The target was a DUF3850 domain-containing protein from Listeria.

Target sequence: MCVIRAIHELKTEQAYFSEVWDGKKRFEIRKDDRNFAVDDTLVLREIQHHHYTGNCVLAKITYMTDFMQREGYKVLGIEIIANYSGLHEEYMELVKAIHGGGWRRSVQKEERRTTGNKRQQRRLFPRD

Starting nanobody, numbered sequentially along the chain: QVQLVESGGGLVQPGGSLRLSCAASGFTVEYAVMAWFRQAPGKEREGVSWLIGDDGYTTYVDSVKDRFTISRHNANNTVYLQMNMLKPEDTAIYYCAAVDLNEVPEENSGFQYWGQGTQVTVSS

In silico complex, binder last:
Amino acid sequence: MCVIRAIHELKTEQAYFSEVWDGKKRFEIRKDDRNFAVDDTLVLREIQHHHYTGNCVLAKITYMTDFMQREGYKVLGIEIIANYSGLHEEYMELVKAIHGGGWRRSVQKEERRTTGNKRQQRRLFPRD
Amino acid sequence: QVQLVESGGGLVQPGGSLRLSCAASGFTVEYAVMAWFRQAPGKEREGVSWLIGDDGYTTYVDSVKDRFTISRHNANNTVYLQMNMLKPEDTAIYYCAAVDLNEVPEENSGFQYWGQGTQVTVSS
Repeated sequence: MCVIRAIHELKTEQAYFSEVWDGKKRFEIRKDDRNFAVDDTLVLREIQHHHYTGNCVLAKITYMTDFMQREGYKVLGIEIIANYSGLHEEYMELVKAIHGGGWRRSVQKEERRTTGNKRQQRRLFPRD
Repeated sequence: QVQLVESGGGLVQPGGSLRLSCAASGFTVEYAVMAWFRQAPGKEREGVSWLIGDDGYTTYVDSVKDRFTISRHNANNTVYLQMNMLKPEDTAIYYCAAVDLNEVPEENSGFQYWGQGTQVTVSS
């Protein structure tokens, strides 16, 4: 039986994004409208003034809790897989393809894998 | 009203141990994401250790993994950082930080509360 792991693309405001990028923030607080699960991958895309900046962080969900959260919200513990900068929108799909889940974003089946796909992060693009 | 007060820093020889304390008031540490950060001279502040959730999930920066242990004592509303096998590169001001989950923070919130820091110096 093949178990599918999901990739979830999330927008992250610049101020909070820099904290994740620098490894200072090892968690995310998010409304779970995507059926998050441990071992899923987050693609945290930086935005500023409603525009993507071209920076993103790929992180694995390593822990999940709804403790002290209002209905539908989760605290996600995360481990950074890779940082990318200078990405144009068309290159974002290639980054997602390299790092796992294929074309199934933000939606996840009830069945889940406990191990992640591993990709060589520096073989996708040179940095701008 | 919220305060985080670090203590337990000092001068220690390489290979030694220290335990830092972070006493919290104005919120309950059990209902928070608690963390330790450090800042060495001339460097940016970096995360060291995080404690998340009521079941006490912990994670660490690679450079301190297996040497440092974060823990929480709910009865006295205090978080600790046990630092073993200390090295000169661990010399820094150590800060306690928190996100109070009971305040229902905004999505992707950062750390809200910070202590004043305690100096740790590892030197012969």

All structures and binding outcomes here were computed, and none was measured.

## Mutant 1

We began with the nanobody mutations p.Tyr57His in CDR2 and p.Asn108Gly in CDR3, which came out far behind the starting design in the prediction. Tyr57 had hydrogen-bonded to target Thr62 and leaned on Tyr63, while Asn108 had rested against target Tyr16. The mutant could not be placed reliably, so a shorter reach at 57 and a missing side chain at 108 were only possible explanations.

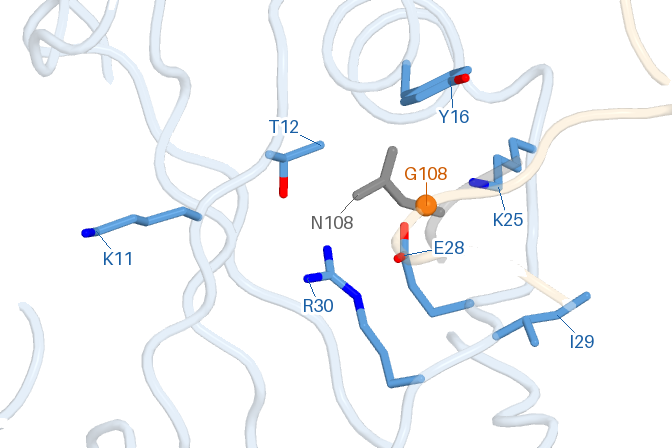
Here is p.Asn108Gly, old side chain in gray and new residue in orange, with target residues including Tyr16 and Lys25 in blue. Here and below, any dashes link polar atoms that lie close in one sampled model; the discussion ignores those that don't recur across predictions.

## Mutant 2

Next, p.Asp54Pro and p.Tyr57Phe in CDR2, with p.Asn102Glu and p.Ser109Tyr in CDR3, were predicted to diminish binding. Phenylalanine lacked the hydroxyl that Tyr57 had offered target Thr62. But the other positions had contacted target Phe67, Met68 and Lys25, and without a dependable structure the cause stayed open.

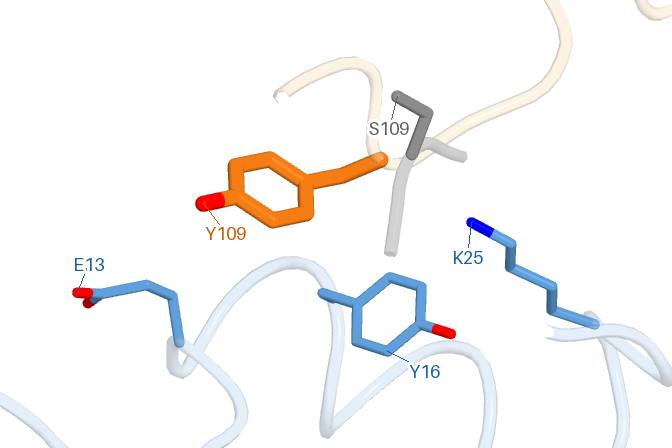
The p.Ser109Tyr mutation appears with target Glu13, Tyr16 and Lys25.

## Mutant 3

Combining p.Asp54Thr and p.Asp55Ser in CDR2 with p.Leu101Phe and p.Ser109Ala in CDR3 gave a large predicted loss. No clear binding arrangement emerged. Serine may have been too short to keep Asp55's hydrogen bond to target Tyr63, or phenylalanine too bulky where Leu101 had met target Val75.

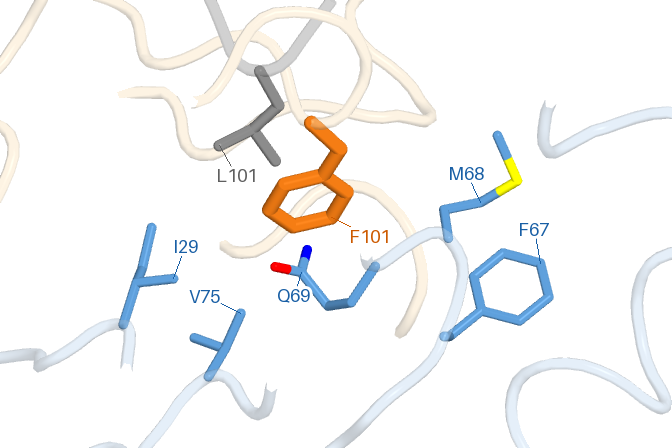
This view shows p.Leu101Phe with target Ile29, Gln69 and Val75.

## Mutant 4

The pair p.Asp54Pro in CDR2 and p.Gly110Thr in CDR3 was predicted to boost binding. Gly110 had only grazed target Tyr16, whereas threonine, with both a hydroxyl and a methyl group, hydrogen-bonded to target Glu19 and packed against Lys25. Proline kept position 54's contact with target Phe67, perhaps suiting that ring better than a charged aspartate. Either could have helped, and both were carried forward in the best design so far.

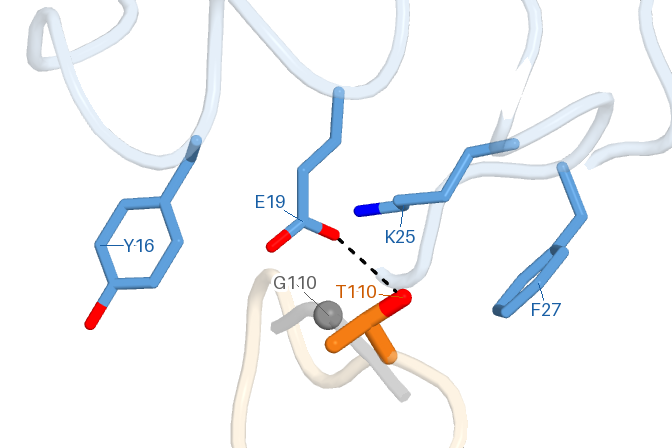
Target Tyr16, Glu19, Lys25 and Phe27 are drawn around p.Gly110Thr.

## Mutant 5

On that new background, p.Tyr31Leu in CDR1 and p.Tyr57Phe in CDR2 were expected to reduce affinity. Leu31 still touched target Phe67, and Phe57 still lay against target Thr62 and Tyr63, but the hydrogen bond to Thr62 was gone. That suggested a role for the hydroxyl, although the mutation was not tested alone. Binder Asn108 also traded a hydrogen bond to target Arg30 for one from its backbone to Tyr16.

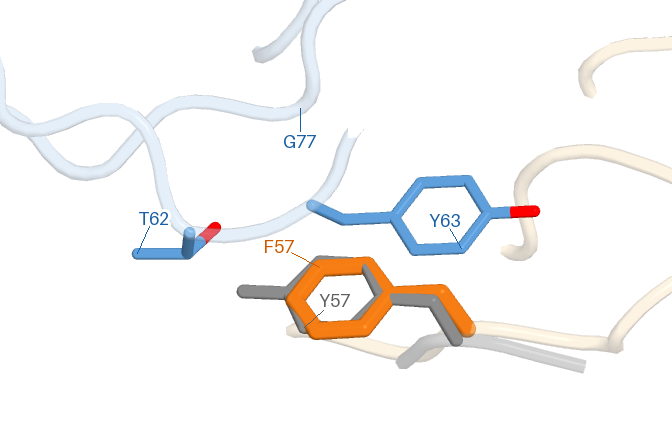
Here p.Tyr57Phe is shown with target Thr62, Tyr63 and Gly77.

## Mutant 6

A mutant carrying p.Tyr31Asn in CDR1, p.Ile52Phe in CDR2, and p.Asn102Glu and p.Glu106Pro in CDR3 came out ahead in the prediction. Where Ile52 had reached only target Tyr63, the broader phenylalanine also covered Phe27 and Gly77. Glu106 had scarcely met the target, but proline settled against its Ile29 and Tyr73, and the backbones of binder Glu107 and target Ile29 formed a hydrogen bond. Positions 31 and 102 kept their target partners, Phe67 and Met68.

Fuller hydrophobic packing and a stiffer loop plausibly outweighed contacts lost by binder Val33, Val104 and Pro105. All four mutations entered the best design so far.

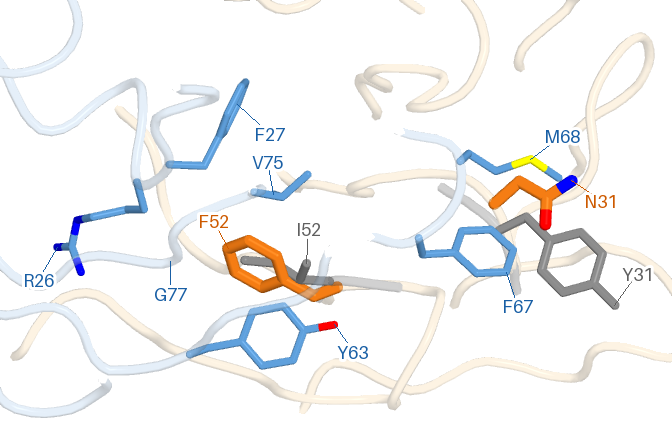
Both p.Ile52Phe and p.Tyr31Asn appear with target Phe27, Tyr63, Phe67 and Gly77.

## Mutant 7

A large predicted loss followed p.Pro54Ser in CDR2 and p.Leu101Val in CDR3. Pro54 had touched target Phe67, while Leu101 had reached target Val75 and made a backbone hydrogen bond to Gln69. The new contacts were uncertain, but both replacements offered less nonpolar surface to a hydrophobic patch.

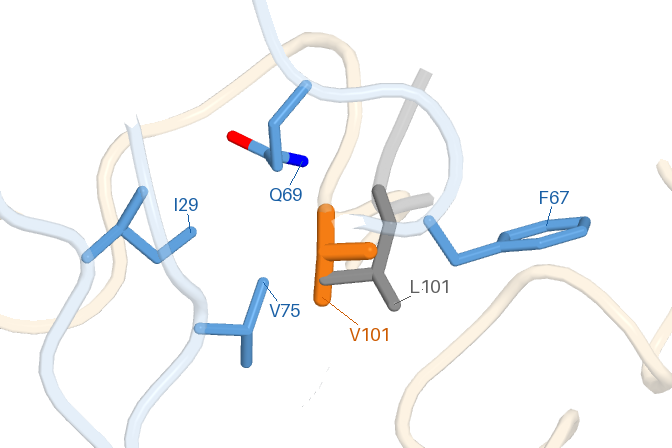
Laid onto the earlier design's pose, p.Leu101Val is shown with target Phe67, Gln69 and Val75.

## Mutant 8

Within CDR2, p.Trp50Tyr and p.Asp55Phe were expected to reduce affinity sharply. Trp50 had lain against target Lys24 and Arg26 and hydrogen-bonded to the Lys24 backbone, a geometry tyrosine might not reproduce. Phenylalanine's side chain could not replace Asp55's hydrogen bond to target Tyr63. With no trustworthy complex, both explanations remained inferences.

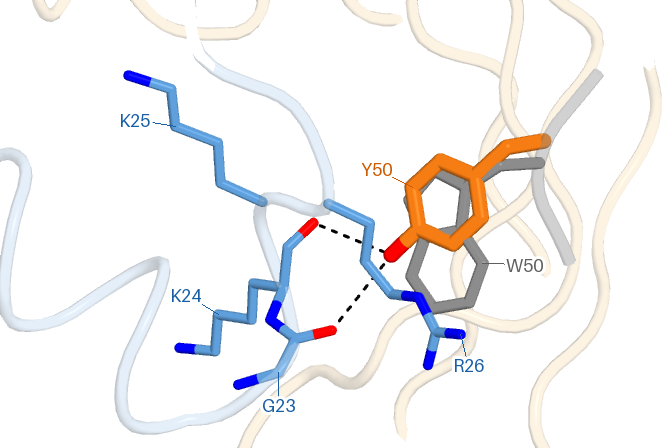
The close-up shows p.Trp50Tyr with target Gly23 through Arg26.

## Mutant 9

With p.Tyr57Leu in CDR2 and p.Phe111Met in CDR3, the nanobody fell far behind in the prediction. Each removed an aromatic ring, one from target Thr62 and Tyr63, the other from target Phe27. Flexible aliphatic chains may have fitted those surfaces poorly, though their placement was unresolved.

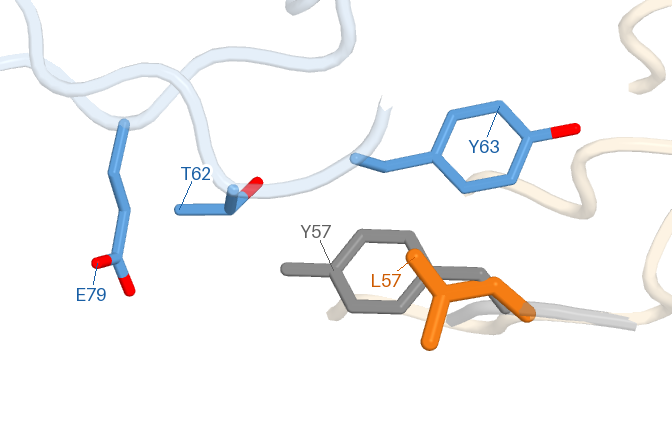
Target Thr62, Tyr63 and Glu79 accompany p.Tyr57Leu.

## Mutant 10

The CDR3 mutations p.Glu102Ala and p.Glu107Met left predicted binding essentially unchanged. Alanine still touched target Met68, and methionine kept the backbone hydrogen bond with target Ile29 while adding contact with Arg30. Neither glutamate's charge seemed essential, which made sense at 107, where the bond used main-chain atoms. The mutations were not kept.

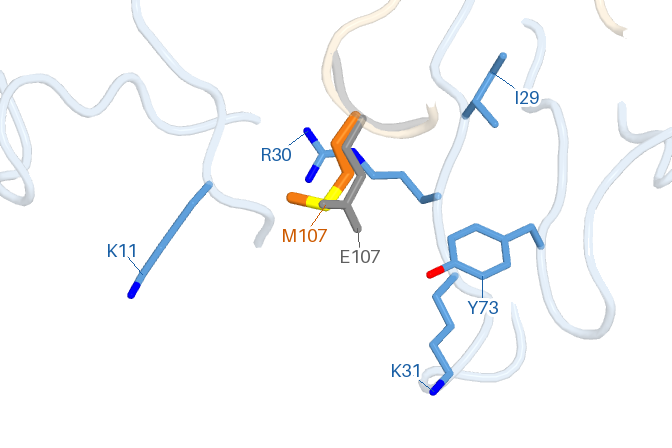
Here p.Glu107Met appears with target Ile29, Arg30 and Tyr73.

## Mutant 11

Back in CDR2, p.Asp55Tyr and p.Tyr57Phe were predicted to diminish binding greatly. The original residues had hydrogen-bonded to neighboring target residues, Tyr63 and Thr62. Enlarging one and stripping the other's hydroxyl may have disrupted both bonds, but the model was too uncertain to show it.

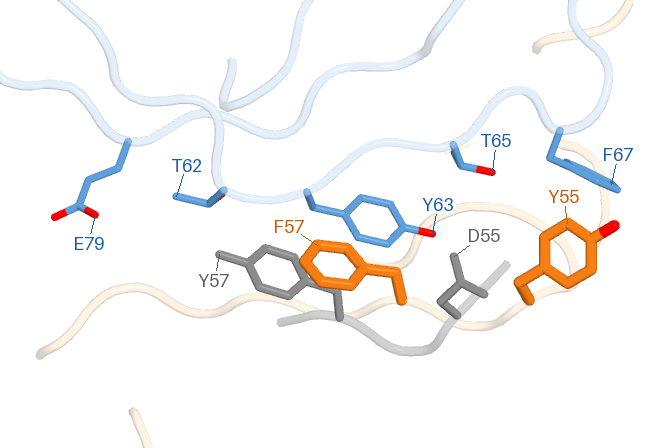
This view shows p.Tyr57Phe and p.Asp55Tyr with target Thr62, Tyr63 and Phe67.

## Mutant 12

The adjacent CDR3 mutations p.Thr110Arg and p.Phe111Tyr produced a large predicted loss. Thr110 had touched target Tyr16 and hydrogen-bonded to Glu19, while Phe111 had met target Phe27. Arginine might seem a natural partner for glutamate, yet it may have been too long here. No reliable structure was available to check that.

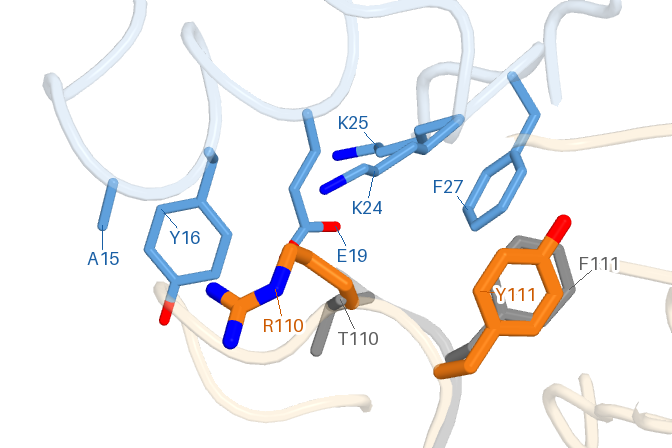
Overlaid on the earlier design's pose, p.Phe111Tyr and p.Thr110Arg appear with target Tyr16, Glu19, Lys24 and Phe27.

## Mutant 13

Pairing p.Ser109Phe with p.Phe111Tyr, both in CDR3, was expected to enhance affinity. Phe109 gave up serine's side-chain hydrogen bond to target Lys25 but kept the backbone one, and its ring spread across target Lys25, Phe27, Glu28 and Ile29. Tyr111 stayed on target Phe27, added packing with Lys24 and Lys25, and hydrogen-bonded to the Lys24 backbone.

Both joined the best design so far. Since Tyr111 was accommodated here, arginine became the likelier cause of the previous mutant's predicted loss.

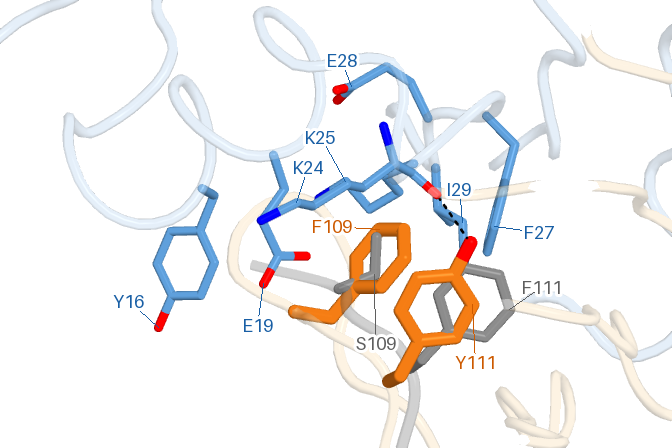
Target Lys24, Lys25, Phe27, Glu28 and Ile29 are drawn with p.Ser109Phe and p.Phe111Tyr.

## Mutant 14

Adding p.Glu30Phe and p.Asn31Ser in CDR1, with p.Val99Pro and p.Thr110Ser in CDR3, put the design far behind in the prediction. Asn31 had contacted target Phe67, which Glu30 only brushed; Val99 had met target Phe27, and Thr110 had bonded to target Glu19. Proline may have distorted the base of CDR3, but four changes and an unsettled structure allowed no firm explanation.

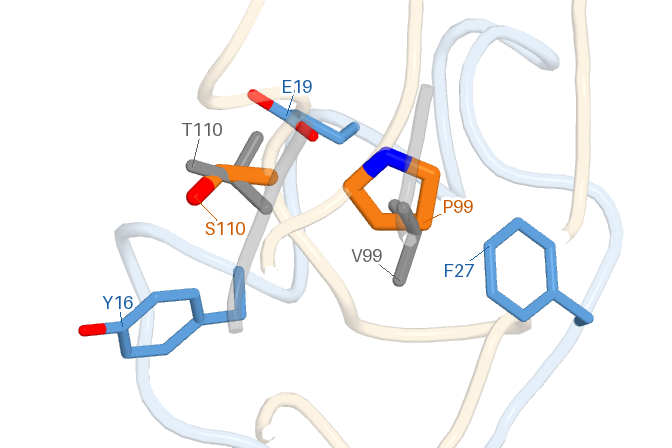
On the earlier design's pose, p.Thr110Ser and p.Val99Pro are shown with target Tyr16, Glu19 and Phe27.

## Mutant 15

Together, p.Gly53Ser in CDR2 and p.Glu107Asp in CDR3 were expected to reduce affinity substantially. Gly53 had made no consistent target contact, while Glu107 had paired with the target Ile29 backbone and touched Arg30. Those contacts did not explain the result, and the new ones were unclear. Either mutation might have altered its loop's shape.

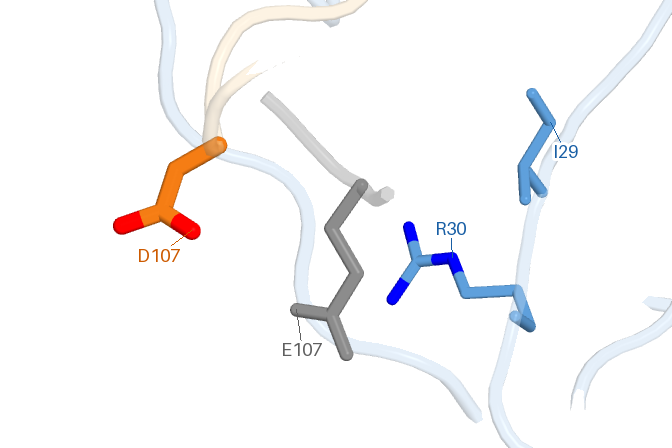
Superimposed on the earlier design's pose, p.Glu107Asp appears with target Ile29 and Arg30.

## Mutant 16

The combination of p.Val33Ile in CDR1 with p.Leu101Ser, p.Glu107Met and p.Tyr111Phe in CDR3 brought a large predicted loss, with no convincing placement on the target. Methionine at 107 had been tolerated earlier. Suspicion therefore fell more on crowding where Val33 met target Phe27, lost leucine packing on target Val75, or removal of the hydroxyl facing target Lys24.

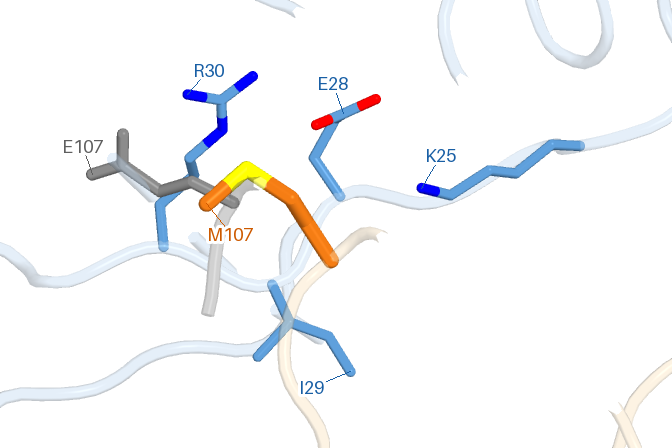
Here is p.Glu107Met with target Lys25, Glu28, Ile29 and Arg30.

## The overall design

Mutant 13 was the overall best, far ahead of the starting nanobody in the prediction and with a confidently modelled interface. It carried p.Tyr31Asn, p.Ile52Phe, p.Asp54Pro, p.Asn102Glu, p.Glu106Pro, p.Ser109Phe, p.Gly110Thr and p.Phe111Tyr.

Final sequence: QVQLVESGGGLVQPGGSLRLSCAASGFTVENAVMAWFRQAPGKEREGVSWLFGPDGYTTYVDSVKDRFTISRHNANNTVYLQMNMLKPEDTAIYYCAAVDLEEVPPENFTYQYWGQGTQVTVSS

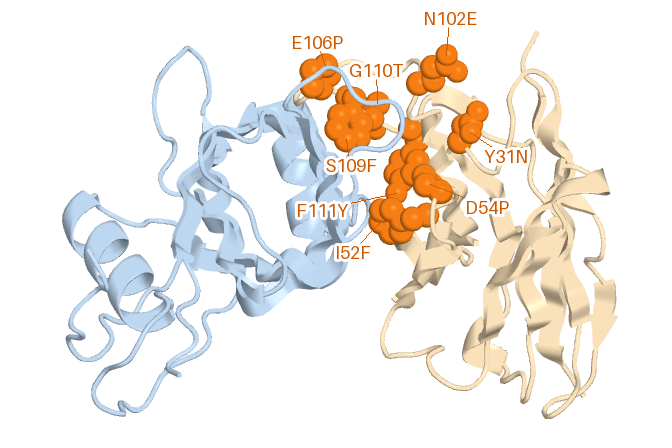
The whole final complex shows the target in pale blue and the binder in pale orange, with side chains that differ from the start as orange spheres.

So what did this target want? Mutations always came in groups, so each position's preference remained an inference. The predictions favored aromatic rings at binder positions 52, 109 and 111, gathered around target Phe27 alongside the valines at 33 and 99. They also favored nonpolar packing nearby: Pro54 on target Phe67, Leu101 on target Val75, and Pro106 on target Ile29 and Tyr73.

Around that packing, the favored design made hydrogen bonds from Trp50 and Tyr111 to the target Lys24 backbone, Asp55 to target Tyr63, Tyr57 to target Thr62, and Thr110 to target Glu19. Positions 102 and 107 tolerated alanine and methionine, respectively. The predictions argued against replacing Tyr57, Asp55 or Leu101, since every mutant that did so fell behind, and against a long, charged residue at 110. Overall, they favored covering more of the target's hydrophobic surface while preserving these polar anchors.